# Mutational analysis of a minibinder against a HigA family antidote protein

The starting design was a helical minibinder of 83 residues, set against a HigA family addiction module antidote protein from Cellulomonas.

Target sequence: MDETLYPPVHPGEILRDEFLTPLGISAYRLAQATGLSQTHLGQILRGRRSITPHAALRLSKALGLSERYWLTAQNGYDIEVERSRDAAALAEVTVLVGAA

Starting design: MLERLREVLRREASREYLKGYKEPRIFSRVFRKEGLEKALRMLAQVAGSGSVRRLLREVYEALKSGKVSIEEVREVFREVVRE

Predicted starting complex, target first:
Amino acid sequence: MDETLYPPVHPGEILRDEFLTPLGISAYRLAQATGLSQTHLGQILRGRRSITPHAALRLSKALGLSERYWLTAQNGYDIEVERSRDAAALAEVTVLVGAA
Amino acid sequence: MLERLREVLRREASREYLKGYKEPRIFSRVFRKEGLEKALRMLAQVAGSGSVRRLLREVYEALKSGKVSIEEVREVFREVVRE
């Protein structure tokens, strides 16, 4: 059965709602600090663009987070999206280690 | 249930996510009603197993039914964040 608790959380939602809003940091100010364009950040914040390693390292540094923070969040999102999209095909993948 | 939650939060992937919550302004917001739901969703994504997802759903339902308080869940999170 599907054990997904809720729809996947895009890392842009975390950046917006858990960091920028509570800390009072505008997208403009974050763009200045990171060197990412306002267009690029806007797309991330709206959940329309993935956080690449380039953006992740800059965002992590600007916000005082470990360099893996945003990549971990992005990987989790990508895995959940792929699992939902491709569940039937994944079920056909042969287990080579630990098969009963 | 809360002991199993504590163990899940101590996994490396969960701890990586929780490091952002060392900031008090962020920590306090997460454990209001809306923030707790988002934290549970994110933990399910980073932890990655069916058993973890089932546990997190159980925690959510226990909060809704009043079998555990939000303060009890917050204390488990605070404990792990301080580690």

Binder helix 2 lay against target Tyr69, helix 3 covered target Phe19, Pro22 and Leu23, and helix 4 ran past target Glu13 and Val9. Helix 5 met the target's N-terminal loop. All structures and binding outcomes described here were computed rather than measured. Each round mutated the best design so far, termed the parent sequence.

## Round 1: R29E and R41E

Glutamate replaced binder Arg29, which rested on target Pro22, and Arg41, which touched target Tyr6 and Val9 and hydrogen-bonded to the Pro7 backbone. As modelled, the pair appeared to impair binding severely and was discarded. No reliable complex emerged. Repulsion from the acidic target surface was plausible, although neither charge reversal could be blamed individually.

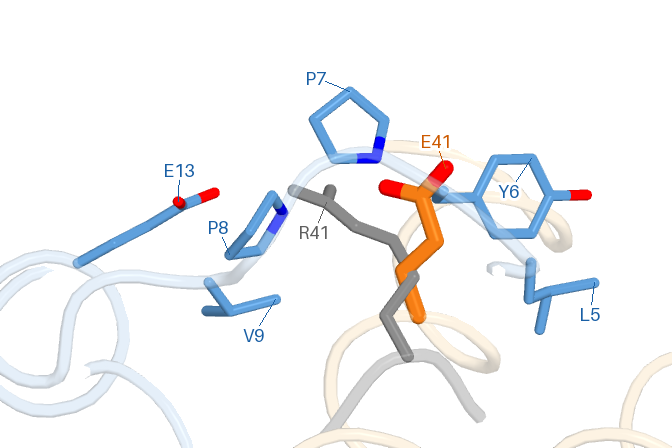
R41E overlaid on the parent pose near target Tyr6, Pro7 and Val9, with the old side chain gray, the new orange and target residues blue. Dashes in these pictures mark polar contacts in a single prediction; a bond that most other predictions lack is treated as absent in the text.

## Round 2: G20S and V30N

Binder Gly20 grazed target Phe19, Leu65 and Tyr69, while Val30 grazed target Glu18. With both mutated, the predicted hold was neither tighter nor looser, and the parent sequence stood. Ser20 remained marginal and Asn30 settled against Glu18, suggesting room for small polar groups.

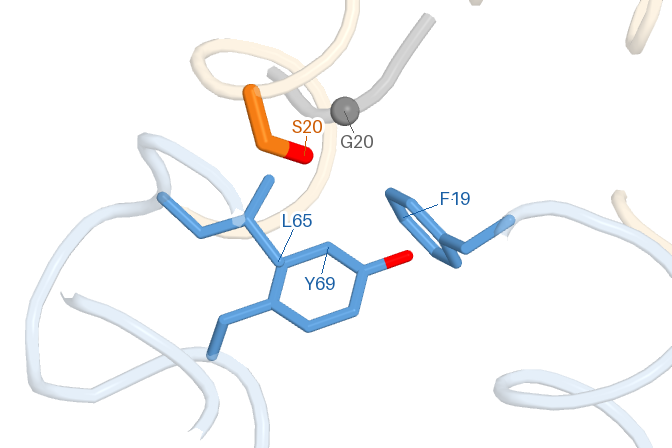
G20S beside target Phe19, Leu65 and Tyr69.

## Round 3: K19E

Lys19, in binder helix 2, had no stable target contact. After charge reversal, predicted affinity held, and the mutation was not adopted. Glu19 only brushed target Leu65, probably too lightly to matter.

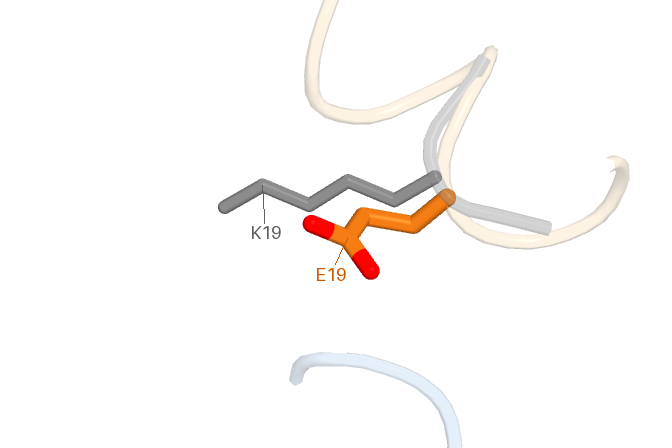
K19E, with no target residue near enough to draw.

## Round 4: R25M

Methionine replaced binder Arg25, which lay against target Leu23. Calculations indicated that this was neutral toward complex formation, leaving the parent sequence unchanged. Met25 only skimmed target Pro22, so the arginine's charge seemed dispensable.

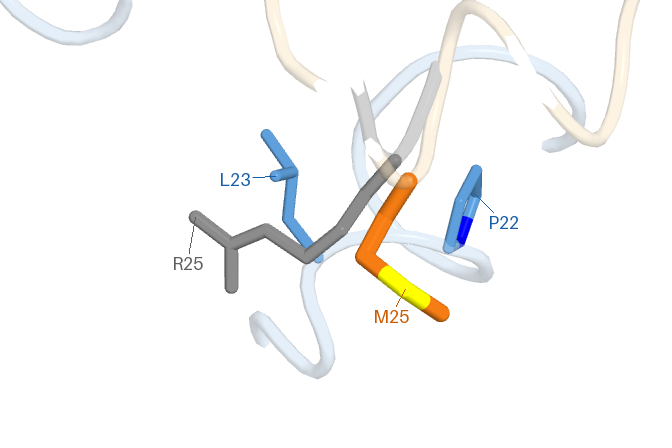
R25M beside target Pro22 and Leu23.

## Round 5: E16D and L56V

This round shortened binder Glu16, hydrogen-bonded to target Ser66, and Leu56, which had no lasting target contact. So edited, the binder was expected to bind less strongly and was set aside. It could not be placed reliably. Aspartate may have lacked reach, or valine, a poorer helix former, may have unsettled helix 5.

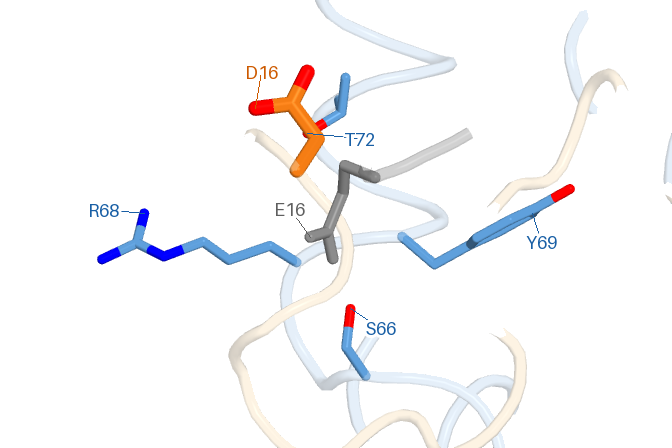
E16D overlaid on the parent pose near target Ser66, Arg68, Tyr69 and Thr72.

## Round 6: G50R and R54N

Neither Gly50, in a binder loop, nor Arg54, in helix 5, engaged the target consistently. Their modelled replacement appeared to leave binding unaffected and was not retained. The new residues were equally uninvolved, and a salt bridge gained between binder Arg29 and target Glu18 brought no evident benefit.

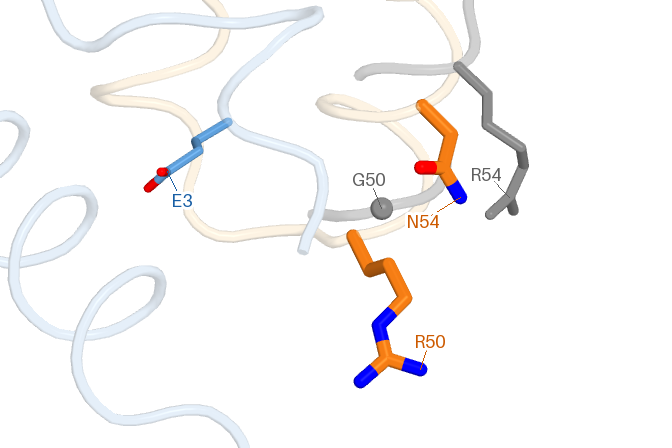
G50R and R54N with target Glu3.

## Round 7: I26E

Glutamate replaced Ile26, which sat in binder helix 3 against target Phe19 and Leu23. The predicted hold was looser, and the parent sequence remained. No dependable pose was found, probably because burying a carboxylate against this hydrophobic patch would strip away its water without compensation.

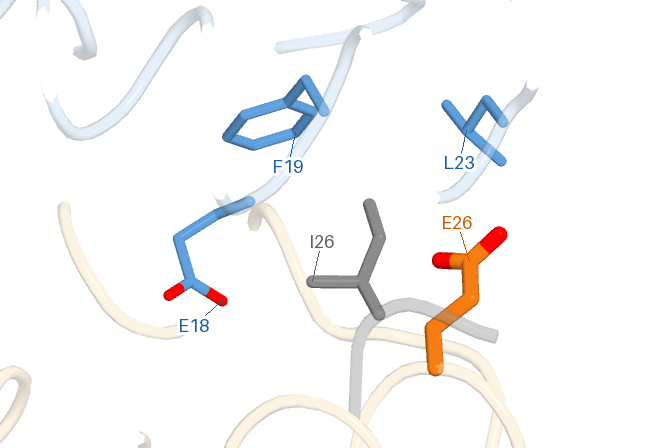
I26E with target Glu18, Phe19 and Leu23.

## Round 8: A13P and K19E

Binder Ala13 and Lys19, both in helix 2, lacked persistent target contacts. As a result of their mutation, predicted affinity increased, and both changes entered the parent sequence. Pro13 grazed target Thr72 and Glu19 stayed free, while binder Met42 gained packing against target Val9. Because K19E alone had been neutral, proline was the likelier cause, perhaps through a backbone adjustment that its own contact did not reveal.

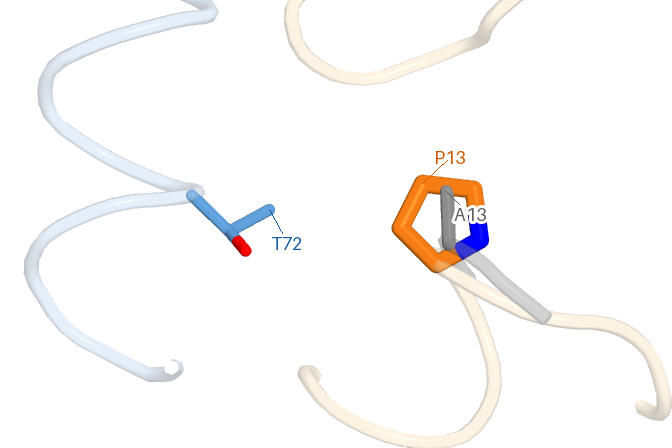
A13P beside target Thr72.

## Round 9: K38R

Lys38, in binder helix 4, touched target Glu13 and Ile14 and formed salt bridges with Glu13 and Asp17. Calculations indicated that arginine favored complex formation, and it was carried forward. Arg38 kept that packing, extended it to target Glu18, and bridged Glu13 and Glu18. Its broad guanidinium group probably spanned the acidic cluster better than lysine's amine.

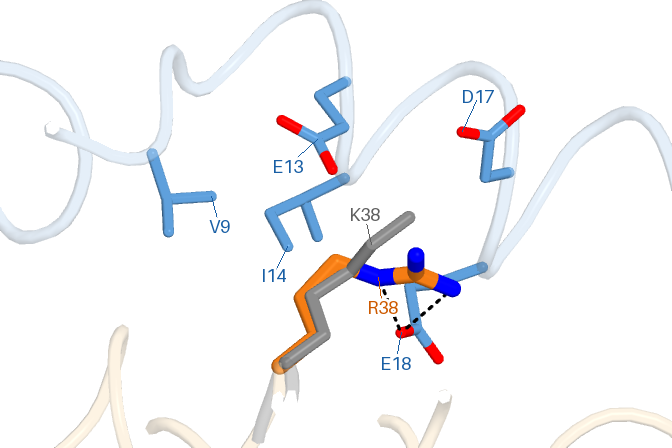
K38R among target Val9, Glu13, Ile14, Asp17 and Glu18.

## Round 10: I26V and R29I

Binder Ile26 now contacted target Glu18, Phe19, Pro22 and Leu23, while Arg29 touched target Pro22 and hydrogen-bonded to the Asp17 backbone. With both replaced, the binder was predicted to bind far more strongly and became the parent sequence. Val26 retained all but the Pro22 contact, Ile29 covered target Glu18 and Pro22, and binder Arg38 added a salt bridge to Asp17. Compact hydrophobic residues may have seated helix 3 better, though their contributions were not separated.

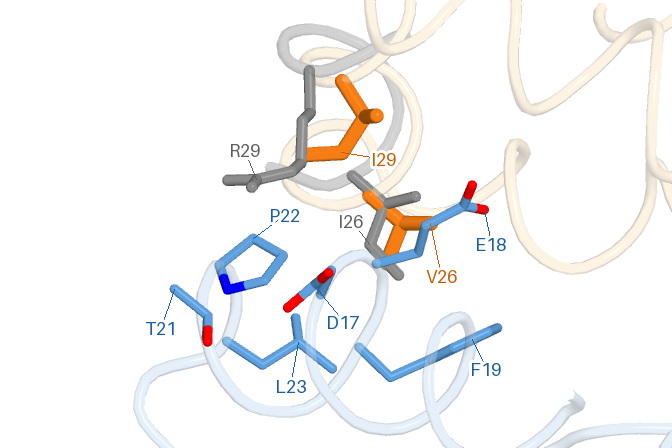
I26V and R29I against target Glu18, Phe19, Pro22 and Leu23.

## Round 11: Y17F and R57L

Binder Tyr17 hydrogen-bonded to target Glu18 and leaned on Tyr69; binder Arg57 paired with target Glu3 and Glu80 and touched Tyr6. The modelled double mutation appeared to impair binding greatly and was dropped. Phe17 lay against target Tyr69, Thr72 and Ala73, while Leu57 kept only Tyr6. Losing either the hydroxyl or the salt bridges could have been responsible.

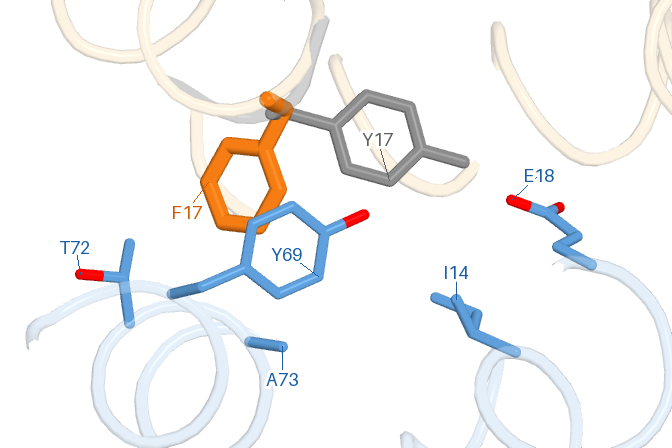
Y17F near target Glu18, Tyr69, Thr72 and Ala73.

## Round 12: R41I and R53L

Binder Arg41 engaged target Val9 and the Pro7 backbone, while Arg53 paired with target Glu3 near the like-charged Arg83. With aliphatic replacements, the computed hold was much looser, and neither was kept. No trustworthy pose resulted. As in round 1, Arg41 had been removed, hinting that its hydrogen bond mattered, although Arg53 could also have contributed.

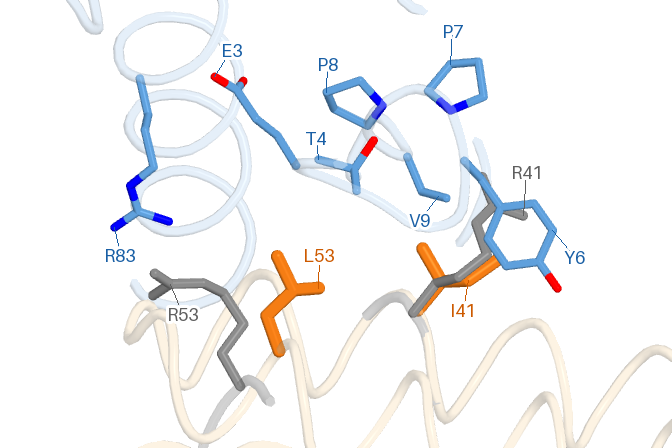
R41I and R53L near target Glu3, Pro7, Val9 and Arg83.

## Round 13: R25F and R38H

Binder Arg25 rested on target Leu23, and Arg38 bridged target Glu13, Asp17 and Glu18. On their replacement, predicted affinity fell sharply, so the parent sequence stood. Phe25 still met Leu23, whereas His38 offered hydrogen bonds to Glu13 and Glu18 in place of salt bridges. Since position 25 had tolerated methionine, the shorter, largely uncharged histidine was the likelier cause.

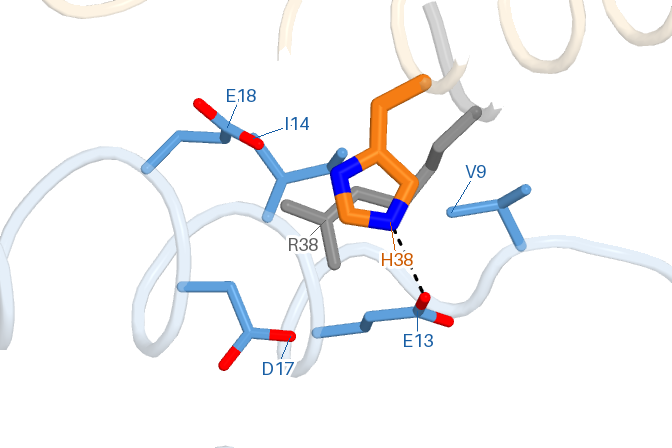
R38H among target Glu13, Ile14, Asp17 and Glu18.

## Round 14: V46I and R57L

Val46, in binder helix 4, touched target Thr72, while Arg57 engaged target Glu3, Tyr6 and Glu80. Calculations indicated that the two mutations favored complex formation, and both joined the parent sequence. Ile46 stayed on Thr72, perhaps filling the space better, and Leu57 kept Tyr6 without the salt bridges. Credit could not be divided, but the result implicated Y17F in the loss in round 11.

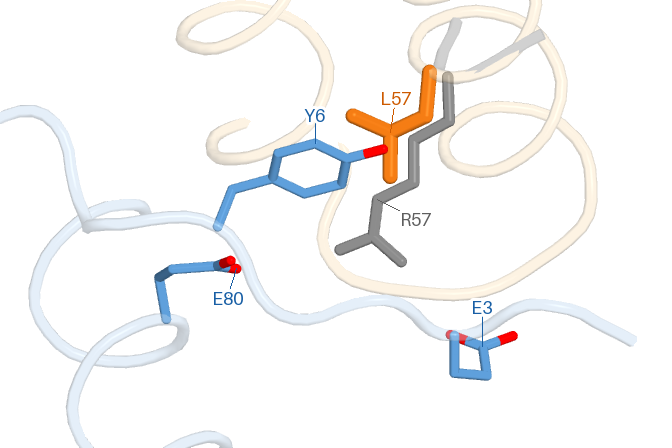
R57L with target Glu3, Tyr6 and Glu80.

## Round 15: Y17M and R25E

Binder Tyr17 now contacted target Ile14 and Tyr69, with a backbone hydrogen bond to the latter, and Arg25 covered target Pro22 and Leu23. Mutated at both sites, the binder was expected to bind far less strongly and was rejected. Met17 touched target Tyr69, Thr72 and Ala73, as Phe17 had, while Glu25 scarcely reached its neighbours. Altered packing or added negative charge may have been responsible.

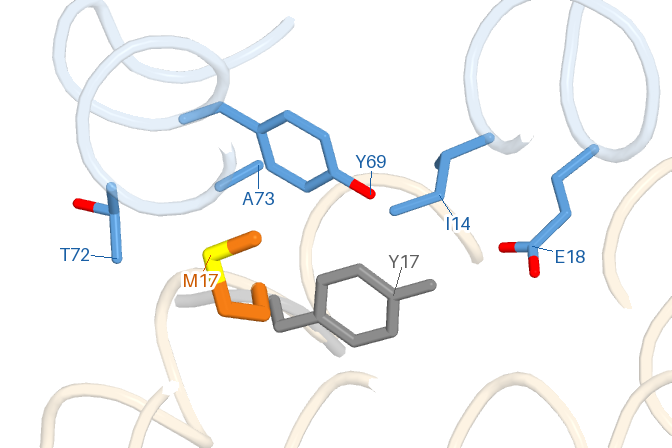
Y17M near target Ile14, Tyr69, Thr72 and Ala73.

## Round 16: Y17H and R25S

Histidine replaced binder Tyr17, against target Ile14 and Tyr69, and serine replaced Arg25, against target Pro22 and Leu23. In the model, this appeared to impair binding markedly, and the parent sequence was retained. His17 preserved the Tyr69 interactions but missed Ile14, and Ser25 kept only Pro22. The smaller side chains probably covered too little hydrophobic surface.

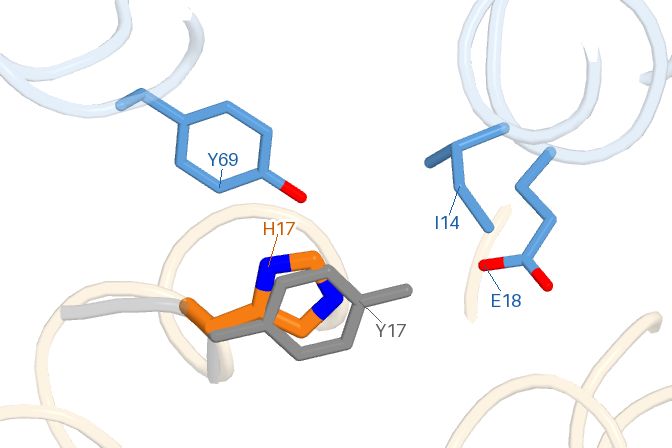
Y17H near target Ile14, Glu18 and Tyr69.

## Round 17: G48K and L57V

Gly48, in a binder loop, made a backbone hydrogen bond to target Arg83, and Leu57 lay on target Tyr6. After mutation, the predicted hold was essentially unchanged, and the variant was not adopted. Neither new residue maintained target contact, suggesting that these interactions were peripheral.

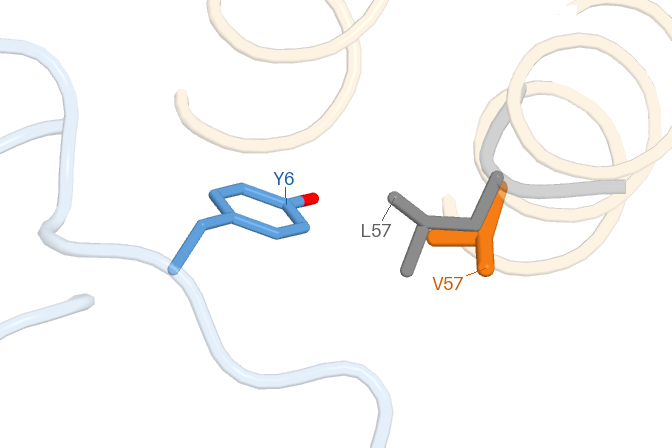
L57V beside target Tyr6.

## The resulting design

The best design, from round 14, carried A13P, K19E, I26V, R29I, K38R, V46I and R57L. Its interface was modelled with confidence, and its predicted binding far exceeded that of the starting design.

Final sequence: MLERLREVLRREPSREYLEGYKEPRVFSIVFRKEGLERALRMLAQIAGSGSVRRLLLEVYEALKSGKVSIEEVREVFREVVRE

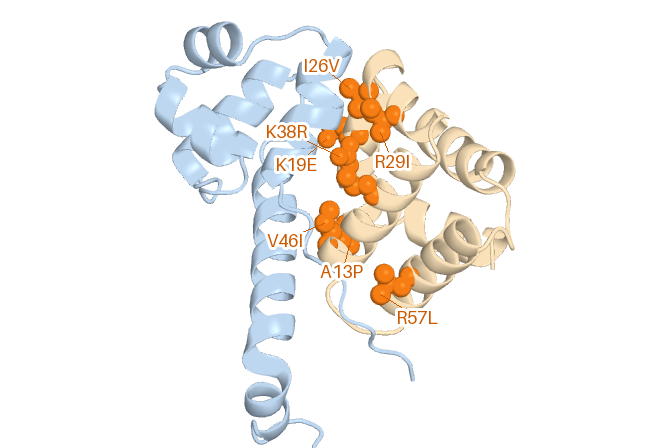
The final complex, with the target pale blue, the binder pale orange and the mutated side chains as orange spheres.

## What the target wanted from a binder

The predictions favored arginine at binder position 38, facing target Glu13, Asp17 and Glu18, and compact hydrophobic residues at 26 and 29, over target Phe19, Pro22 and Leu23. They also favored keeping binder Tyr17 against target Tyr69 and binder Arg41 at the target's Pro7 backbone, although neither was mutated alone. Proline at binder position 13 and isoleucine at 46 each belonged to a beneficial pair. Binder Met42 and Gln45 remained in the interface but were untested.

Binder positions 20, 30, 48, 50, 54 and 57 appeared tolerant of the changes tried. The predictions argued against a carboxylate at position 26 and, on the evidence of paired mutations, against exchanging interface arginines for glutamate, placing histidine at 38, or substituting phenylalanine, methionine or histidine for binder Tyr17.